The target is a DUF2922 domain-containing protein from Abiotrophia.

Target sequence: MAEVKTTKKLDLNFKAADGKSKKISLAHAKDNLDANTVKSAMDTIVAKNIFEKDSVDQYASAKNANMVTRSVEEIYKAEN

Starting minibinder: DEEEEELYRDLFELFQAFFELSVAEPPSSVEDVREAMDELLEQLLDLELRGEGRGPPRVIARVGARFDLEFAEILRRQ

Structure prediction before any mutation:
Amino acid sequence: MAEVKTTKKLDLNFKAADGKSKKISLAHAKDNLDANTVKSAMDTIVAKNIFEKDSVDQYASAKNANMVTRSVEEIYKAEN
Amino acid sequence: DEEEEELYRDLFELFQAFFELSVAEPPSSVEDVREAMDELLEQLLDLELRGEGRGPPRVIARVGARFDLEFAEILRRQ
């Protein structure tokens, strides 16, 4: 029987104060997260604003959040 | 000192915000909580804290220890 291997991660995308993109990826994200819950978490990170690099705030604003799913189906596997 | 305590509170609140996305309530196991915490810590350890440089290891370890205690308490009550 073919086996499909599926992985998921939640990508939280932010912009640093200099406009560069910053991402936090959560491989253990809950299923069925609603947008308000994700927004609230991202808003907390932006409001705390305690992380910087070279004096640039790294999580200055939220951009979006994506649930990224990767599915791999093995079509052929060589024998012993 | 008071700056370290404020940093601890801010980090703890950030970790709580991330854990609301990752950890079921109640959590399925202590191992799941620890994996989510470790994953988050690894992504944050290379960043500098505002005005302080990289976060001191004591504050980060203290946040992790507090989460271990709180989640162990929750699982014990189940």

Every structure and outcome described here was predicted by computation, and none was measured.

## Step 1: V23W + Q43Y

This pair scored below the starting design. The binder's loop residue Val23 had made a backbone hydrogen bond to target Lys30, and Gln43, in its second helix, had bonded to the backbone of target Ser25. The variant could not be placed with confidence. A rigid tyrosine may not reproduce glutamine's bond, though the bulky tryptophan could also have been responsible.

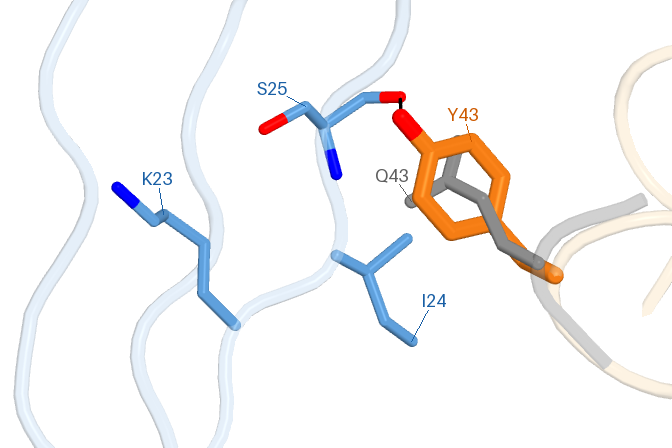
Q43Y near target Lys23, Ile24 and Ser25, with the old side chain in gray, the new one in orange and target residues in blue. The close-ups each come from a single predicted structure, whose polar contacts are dashed; the text follows the consensus of the predictions, so the two can differ.

## Step 2: A17H + S22K + E39Y + L44V

Computed binding went down sharply, and no reliable complex emerged. In the binder's first helix, little Ala17 had rested against target Ala41 and Thr44, while Ser22 had grazed target residues around His28. In the second, Glu39 had bonded to the backbone of target Ala27, and Leu44 had touched target Phe51. Crowding or a lost hydrogen bond could explain the drop.

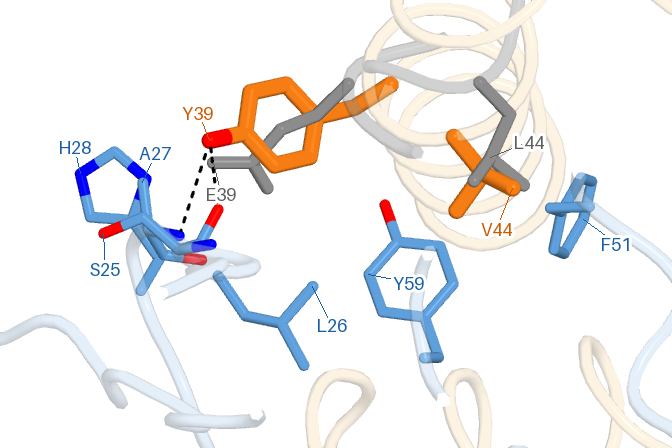
E39Y and L44V, with target Leu26, Ala27, His28 and Phe51.

## Step 3: L21Q + S22D + Q43Y + R50Q

These mutations were computed to be strongly unfavorable. Binder Leu21 had nestled among target Leu26, Leu33, Thr37, Val38 and Ala41, a largely nonpolar pocket that would poorly repay glutamine for shedding its water. However, binder Gln43 and Arg50 had both supplied hydrogen bonds, and Ser22 gained a charge. With no dependable pose, the cause stayed open.

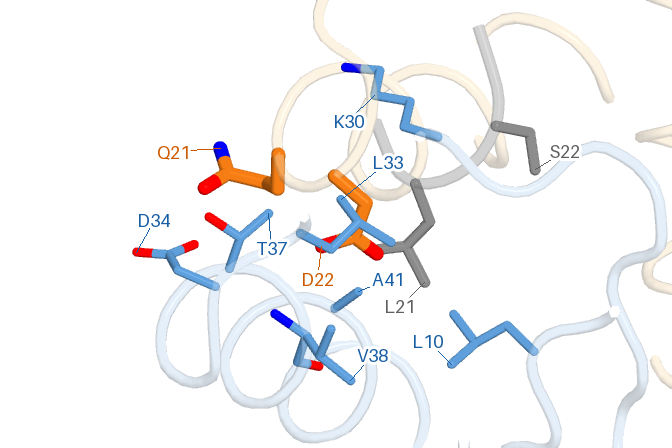
L21Q and S22D, laid onto the earlier design's pose, near target Lys30, Leu33, Thr37, Val38 and Ala41.

## Step 4: L11Q + E48Q

The variant scored about level with the start, which remained the running best. Gln11, in the binder's first helix, kept leucine's contact with target Ile50 but lost Phe51. In the binder's loop, Gln48 gave up the bonds to target Glu52 and Asp54, while also removing a negative charge near Asp54. The binder's own Glu52 gained a backbone bond and a salt bridge to target Lys22, so gains may have offset losses.

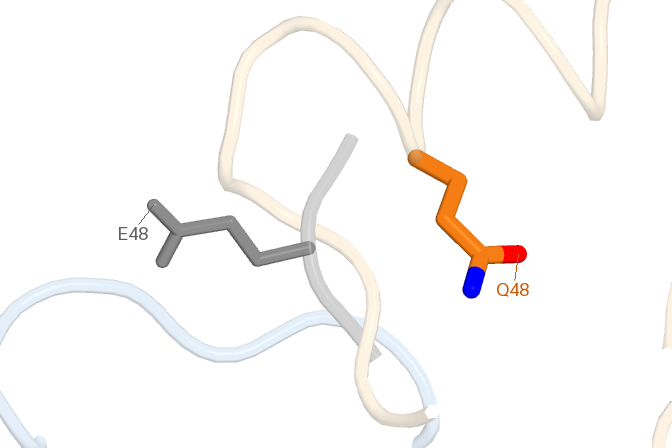
E48Q, with the old binder laid onto the new pose and no target residue close enough to be drawn.

## Step 5: L14I + L21K

Here computed binding fell steeply, leaving the binder's position uncertain. Binder Leu14 had lain against target Ile45, Ile50 and Phe51, and isoleucine preserved its size and hydrophobicity. Lysine, by contrast, brought a charge to the position that had filled the nonpolar pocket. Burying a charge is costly, making L21K the likelier cause.

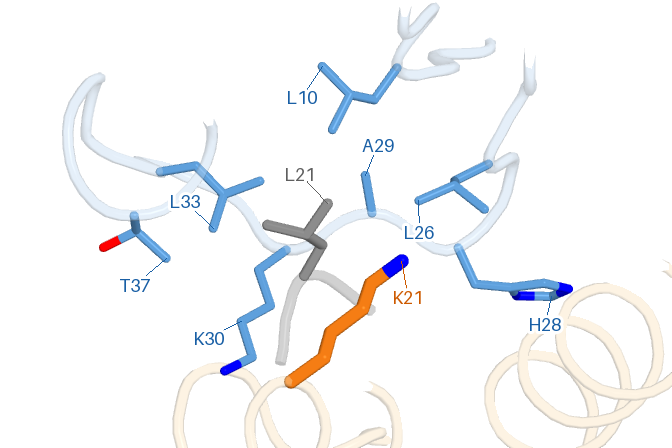
L21K, laid onto the earlier design's pose, among target Leu10, Leu26, Leu33 and Thr37.

## Step 6: D10L + L21A

This combination scored far below the running best and gave no trustworthy pose. Leucine could not replace the salt bridge from binder Asp10, in the first helix, to target Lys48. Alanine at binder position 21 was nonpolar, but probably too short to fill the pocket. Either loss could have mattered.

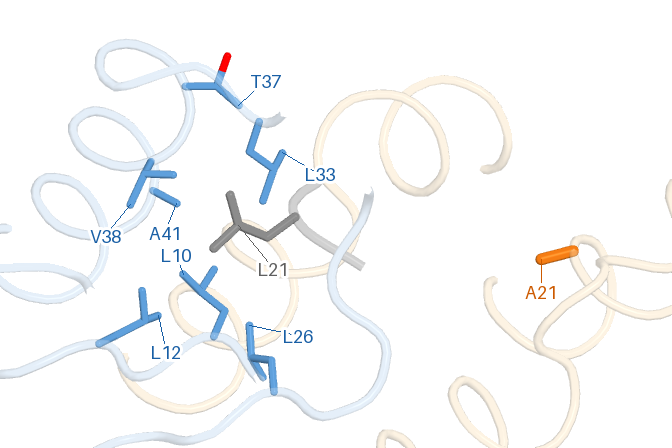
L21A, laid onto the earlier design's pose, with target Leu26, Leu33, Thr37, Val38 and Ala41.

## Step 7: L14Y + E48M

Computed binding was essentially unchanged, and neither mutation was kept. Binder Tyr14 met the same target residues as leucine had, Ile45, Ile50 and Phe51, suggesting room for a ring. Binder Met48 traded polar contacts for packing on target Phe51, while binder Leu11 and Leu49 left that side chain. Hydrophobic contact seemed to have been redistributed without much gain.

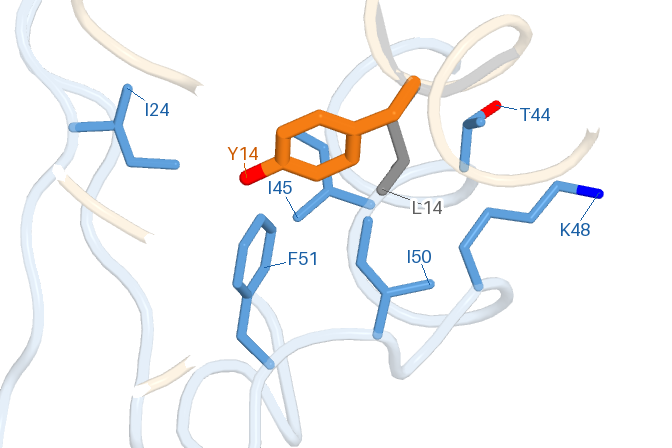
L14Y beside target Ile45, Ile50 and Phe51.

## Step 8: L47Q + L49Y

These two mutations in the binder's loop scored far above the start and became the running best. Gln47 kept leucine's packing against target Phe51 and Tyr59 and added a hydrogen bond to Tyr59. Glutamine can do both, having a short hydrocarbon stretch and a polar tip. Tyr49 still met target Phe51, now offering a broad ring, and binder Glu48 reached target Lys53. The new bond and the ring were both plausible contributors, but they were not tried separately.

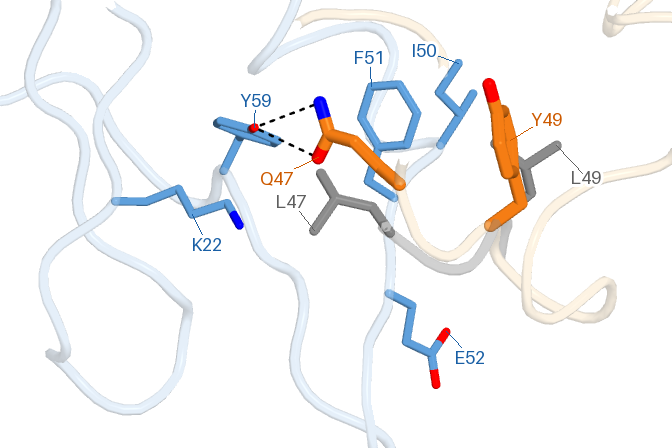
L47Q and L49Y, with target Ile50, Phe51 and Tyr59.

## Step 9: L11I + F18L + E20R + M37R

Computed binding went up, and all four mutations were carried forward. In the binder's first helix, Ile11 only brushed target Ile50, and Leu18 largely gave up phenylalanine's packing on target Leu12, Ile24, Ala41 and Ile45. Binder Arg20 retained the backbone bond to target Lys30, and position 37, in the second helix, stayed out of contact.

The mutated residues' own contacts did not explain the gain. The binder may have settled differently, since its Leu21, Ser22 and Tyr49 newly reached target Leu12, His28 and Ile50, respectively.

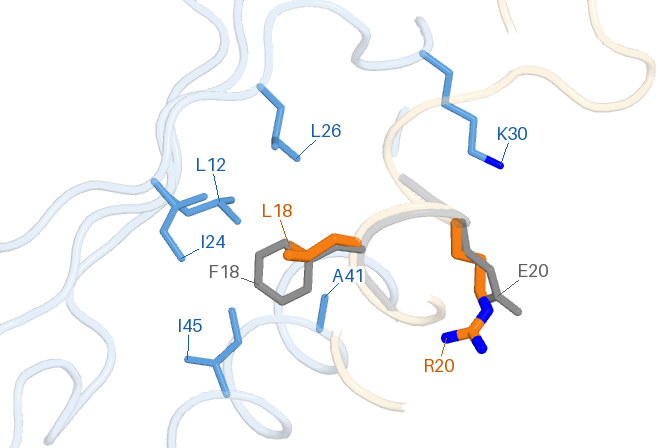
F18L and E20R, with target Leu12, Ile24, Leu26, Lys30 and Ile45.

## Step 10: I11P + V23N + E48V + R50M

This set was computed to be highly unfavorable, with no convincing placement of the binder. Its Ile11 and Val23 had hardly touched the target, but proline can disrupt a helix. Binder Glu48 had paired its backbone with target Glu52. Binder Arg50 had bonded to target Asn49 and Ile50 and formed salt bridges with target Glu52 and Asp57, which uncharged methionine could not maintain.

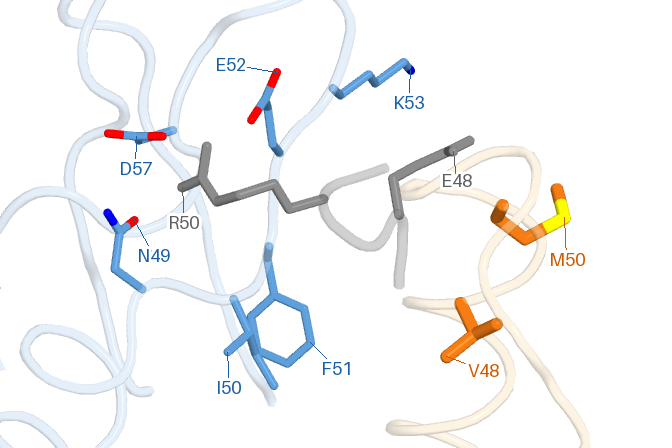
R50M and E48V, laid onto the earlier design's pose, near target Asn49, Glu52, Lys53 and Asp57.

## Step 11: D10W + E13D + E39Q + Y49F

The result scored well below the running best. Both binder salt bridges to target Lys48 vanished: Trp10 packed there without a charge, and the shorter Asp13 lost contact. Binder Gln39 kept its bond to target Ala27 but lost those to His28, perhaps because an amide offers fewer acceptors than a carboxylate. Binder Phe49 still lay against target Ile50 and Phe51, so the polar losses looked the likelier explanation.

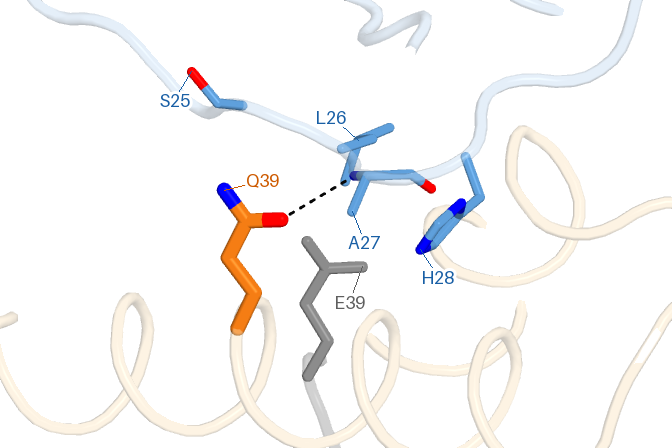
E39Q beside target Leu26, Ala27 and His28.

## Step 12: L18T + R20K + S22G + E48N

Computed binding dropped a long way, and the model found no settled pose. Binder Leu18 had lightly touched a hydrophobic surface, and Ser22 had rested on target His28. Binder Arg20 and Glu48 had made backbone bonds that their replacements could in principle keep. Threonine and glycine both favor helices less and may have loosened the first helix, though the contacts offered no clear answer.

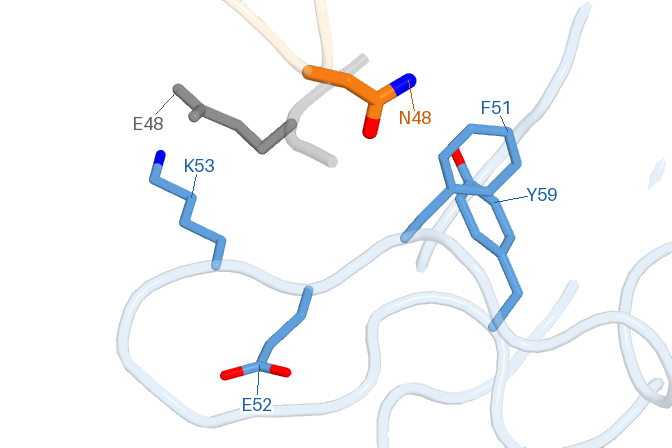
E48N, laid onto the earlier design's pose, with target Phe51, Glu52, Lys53 and Tyr59.

## Step 13: L7F + E13D + L14F + E48D

These mutations proved strongly unfavorable in the computation. In the binder's first helix, Phe7 made no lasting contact, and Asp13 this time held the salt bridge to target Lys48. Binder Phe14 reached target Tyr59 but left Thr44 and Lys48, while binder Asp48 lost target Lys53. Binder Ser22 and Glu35 also stopped packing on target His28, hinting at a shift across the interface that could not be assigned to one mutation.

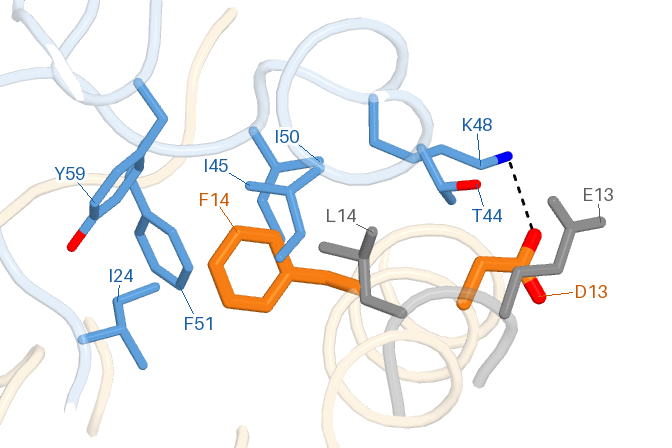
L14F and E13D, with target Ile45, Lys48, Ile50, Phe51 and Tyr59.

## Step 14: L18R + R50W

This pair scored far below the running best. Binder Trp50 lay against target Ile50 and Phe51, but arginine's hydrogen bonds and salt bridges were gone, as was the backbone bond from binder Glu48 to target Glu52. Binder Arg18 touched target Ile24, placing a charge beside a hydrophobic surface. Both mutations appeared poorly matched to their surroundings.

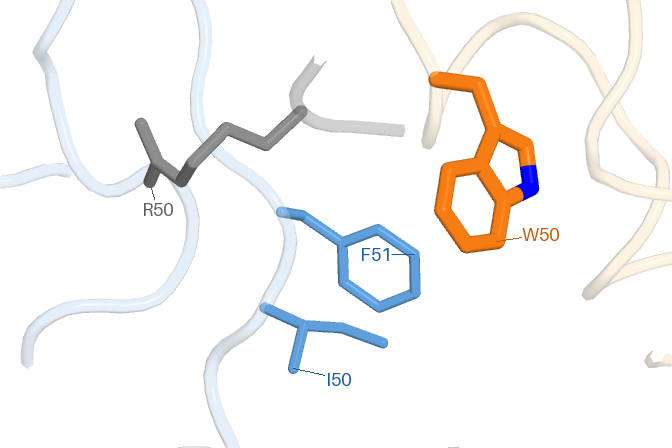
R50W, with the old binder laid onto the new pose, near target Ile50 and Phe51.

## Step 15: A17L + S22G

Computed binding went down. Binder Leu17 added target Thr44 to alanine's contact with Ala41, and binder Gly22 exchanged packing on target His28 for a backbone bond to Ala29. Meanwhile, binder Asp10, Leu14 and Leu21 each lost a packing partner. The larger residue at 17 may have nudged the helix away, or glycine may have made it less stable.

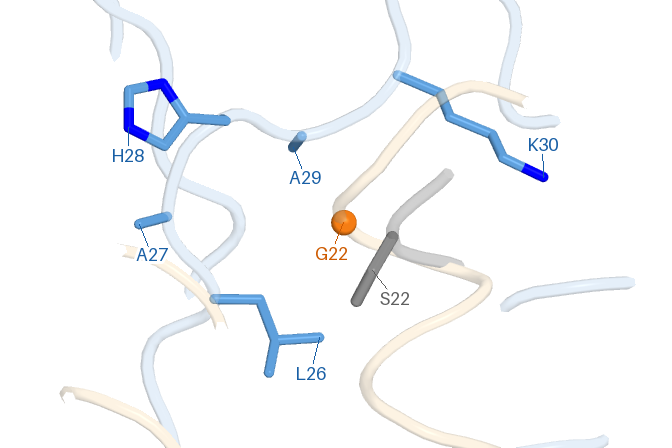
S22G alongside target His28, Ala29 and Lys30.

## Step 16: I11V + Y49H

The two mutations were computed to be very unfavorable. Binder Val11 packed on target Ile50, which isoleucine had only skimmed. Binder His49, smaller and more polar than tyrosine, lost both target Ile50 and Phe51, and the binder's first helix shed contacts with target Thr44 and Lys48. The missing ring contact seemed the more probable cause.

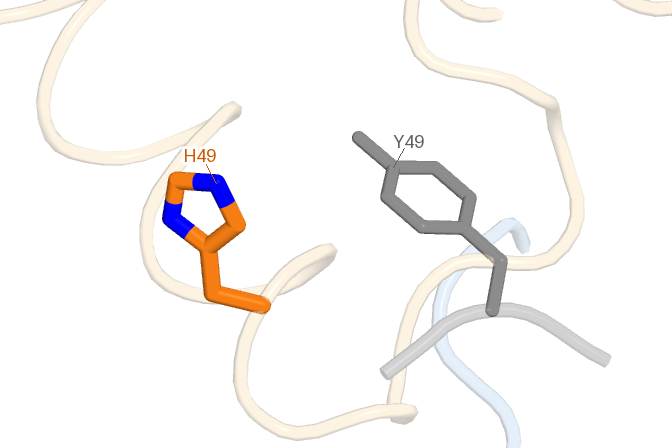
Y49H, with the old binder laid onto the new pose and no target residue near enough to be drawn.

## Step 17: E48W + Y49L

This variant scored below the running best. Binder Trp48 packed on target Phe51 but gave up the backbone bond to target Glu52. Leucine, restored at binder position 49, no longer held onto the target, and binder Arg50 lost its bonds to target Asn49. Moving the aromatic ring one position along apparently did not preserve the loop's arrangement.

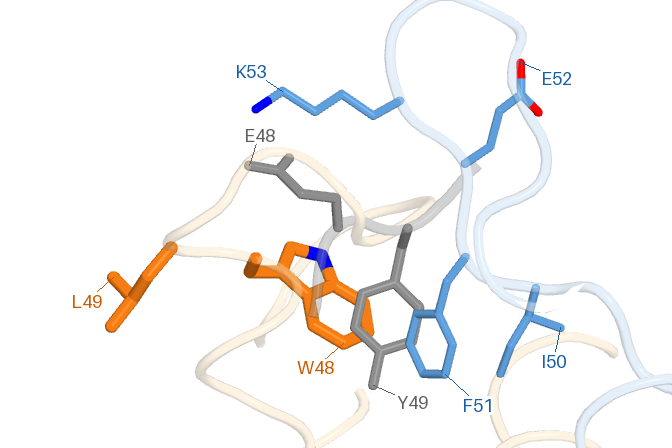
E48W and Y49L, with target Ile50, Phe51, Glu52 and Lys53.

## Step 18: L14I + F19Y

Computed binding went up, making this the running best. Binder Ile14 kept target Ile45, Lys48, Ile50 and Phe51 while releasing Thr44. Position 19, also in the first helix, stayed out of contact. Binder Leu7 now packed on target Ile50, and binder Ser22 bonded to the backbone of target His28, so the helix may have been better seated. Neither mutation could be credited alone, but the result supported L21K as the problem in step 5.

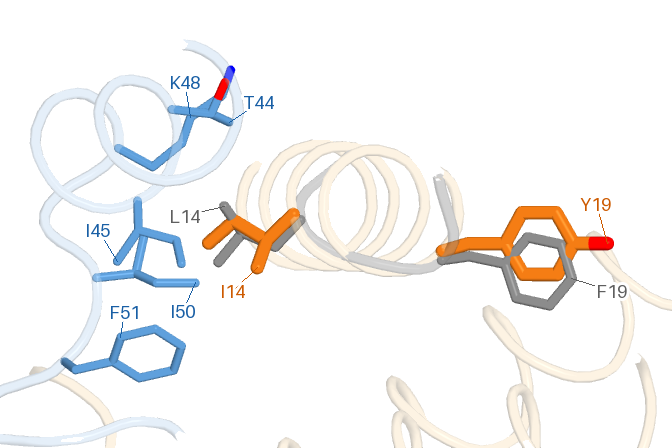
L14I and F19Y, with target Thr44, Ile45, Lys48, Ile50 and Phe51.

## Step 19: E13D + E39G + L44F + R50E

The combination scored far below the running best. Binder Asp13 kept its salt bridge to target Lys48, and binder Phe44 packed on target Phe51. But binder Gly39 lost all contact with target Leu26, Ala27 and His28, and binder Glu50 replaced arginine's salt bridges with a like charge beside target Glu52. Those polar losses probably outweighed the added packing.

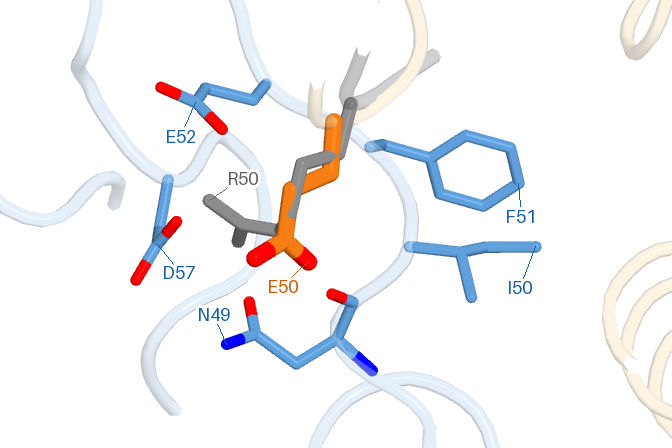
R50E near target Asn49, Glu52 and Asp57.

## What the predictions favor

The best design came from step 18, had a confidently predicted interface and scored far above the start. It carried L11I + L14I + F18L + F19Y + E20R + M37R + L47Q + L49Y.

Final sequence: DEEEEELYRDIFEIFQALYRLSVAEPPSSVEDVREARDELLEQLLDQEYRGEGRGPPRVIARVGARFDLEFAEILRRQ

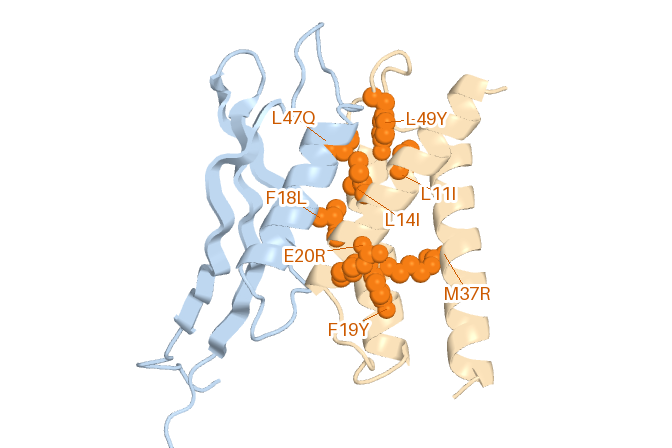
The whole final complex, with the target in pale blue, the binder in pale orange and side chains that differ from the start as orange spheres.

Because mutations always came in groups, preferences at single positions remain inferences. Along the binder's first helix, the predictions favored leucine at 21 in the pocket around target Leu26, Leu33 and Val38, and a hydrophobic residue at 14 against target Ile45, Ile50 and Phe51, with isoleucine in the best design. They also favored small Ala17, nonpolar Leu18, Ser22 beside target His28, and acidic Asp10 and Glu13 facing target Lys48.

In the second helix, the favored designs kept Glu39 and Gln43 for hydrogen bonds to the target backbone from Ser25 to His28. In the loop, they used Gln47 to bond with target Tyr59, Tyr49 to cover target Ile50 and Phe51, and Arg50 to pair with target Glu52 and Asp57. Binder position 48 tolerated glutamine or methionine early on, though the best design kept glutamate.

The predictions argued against small, polar or charged residues at binder position 21, glycine or proline in the helices, smaller side chains at 49, and giving up the charges at 10, 39 or 50.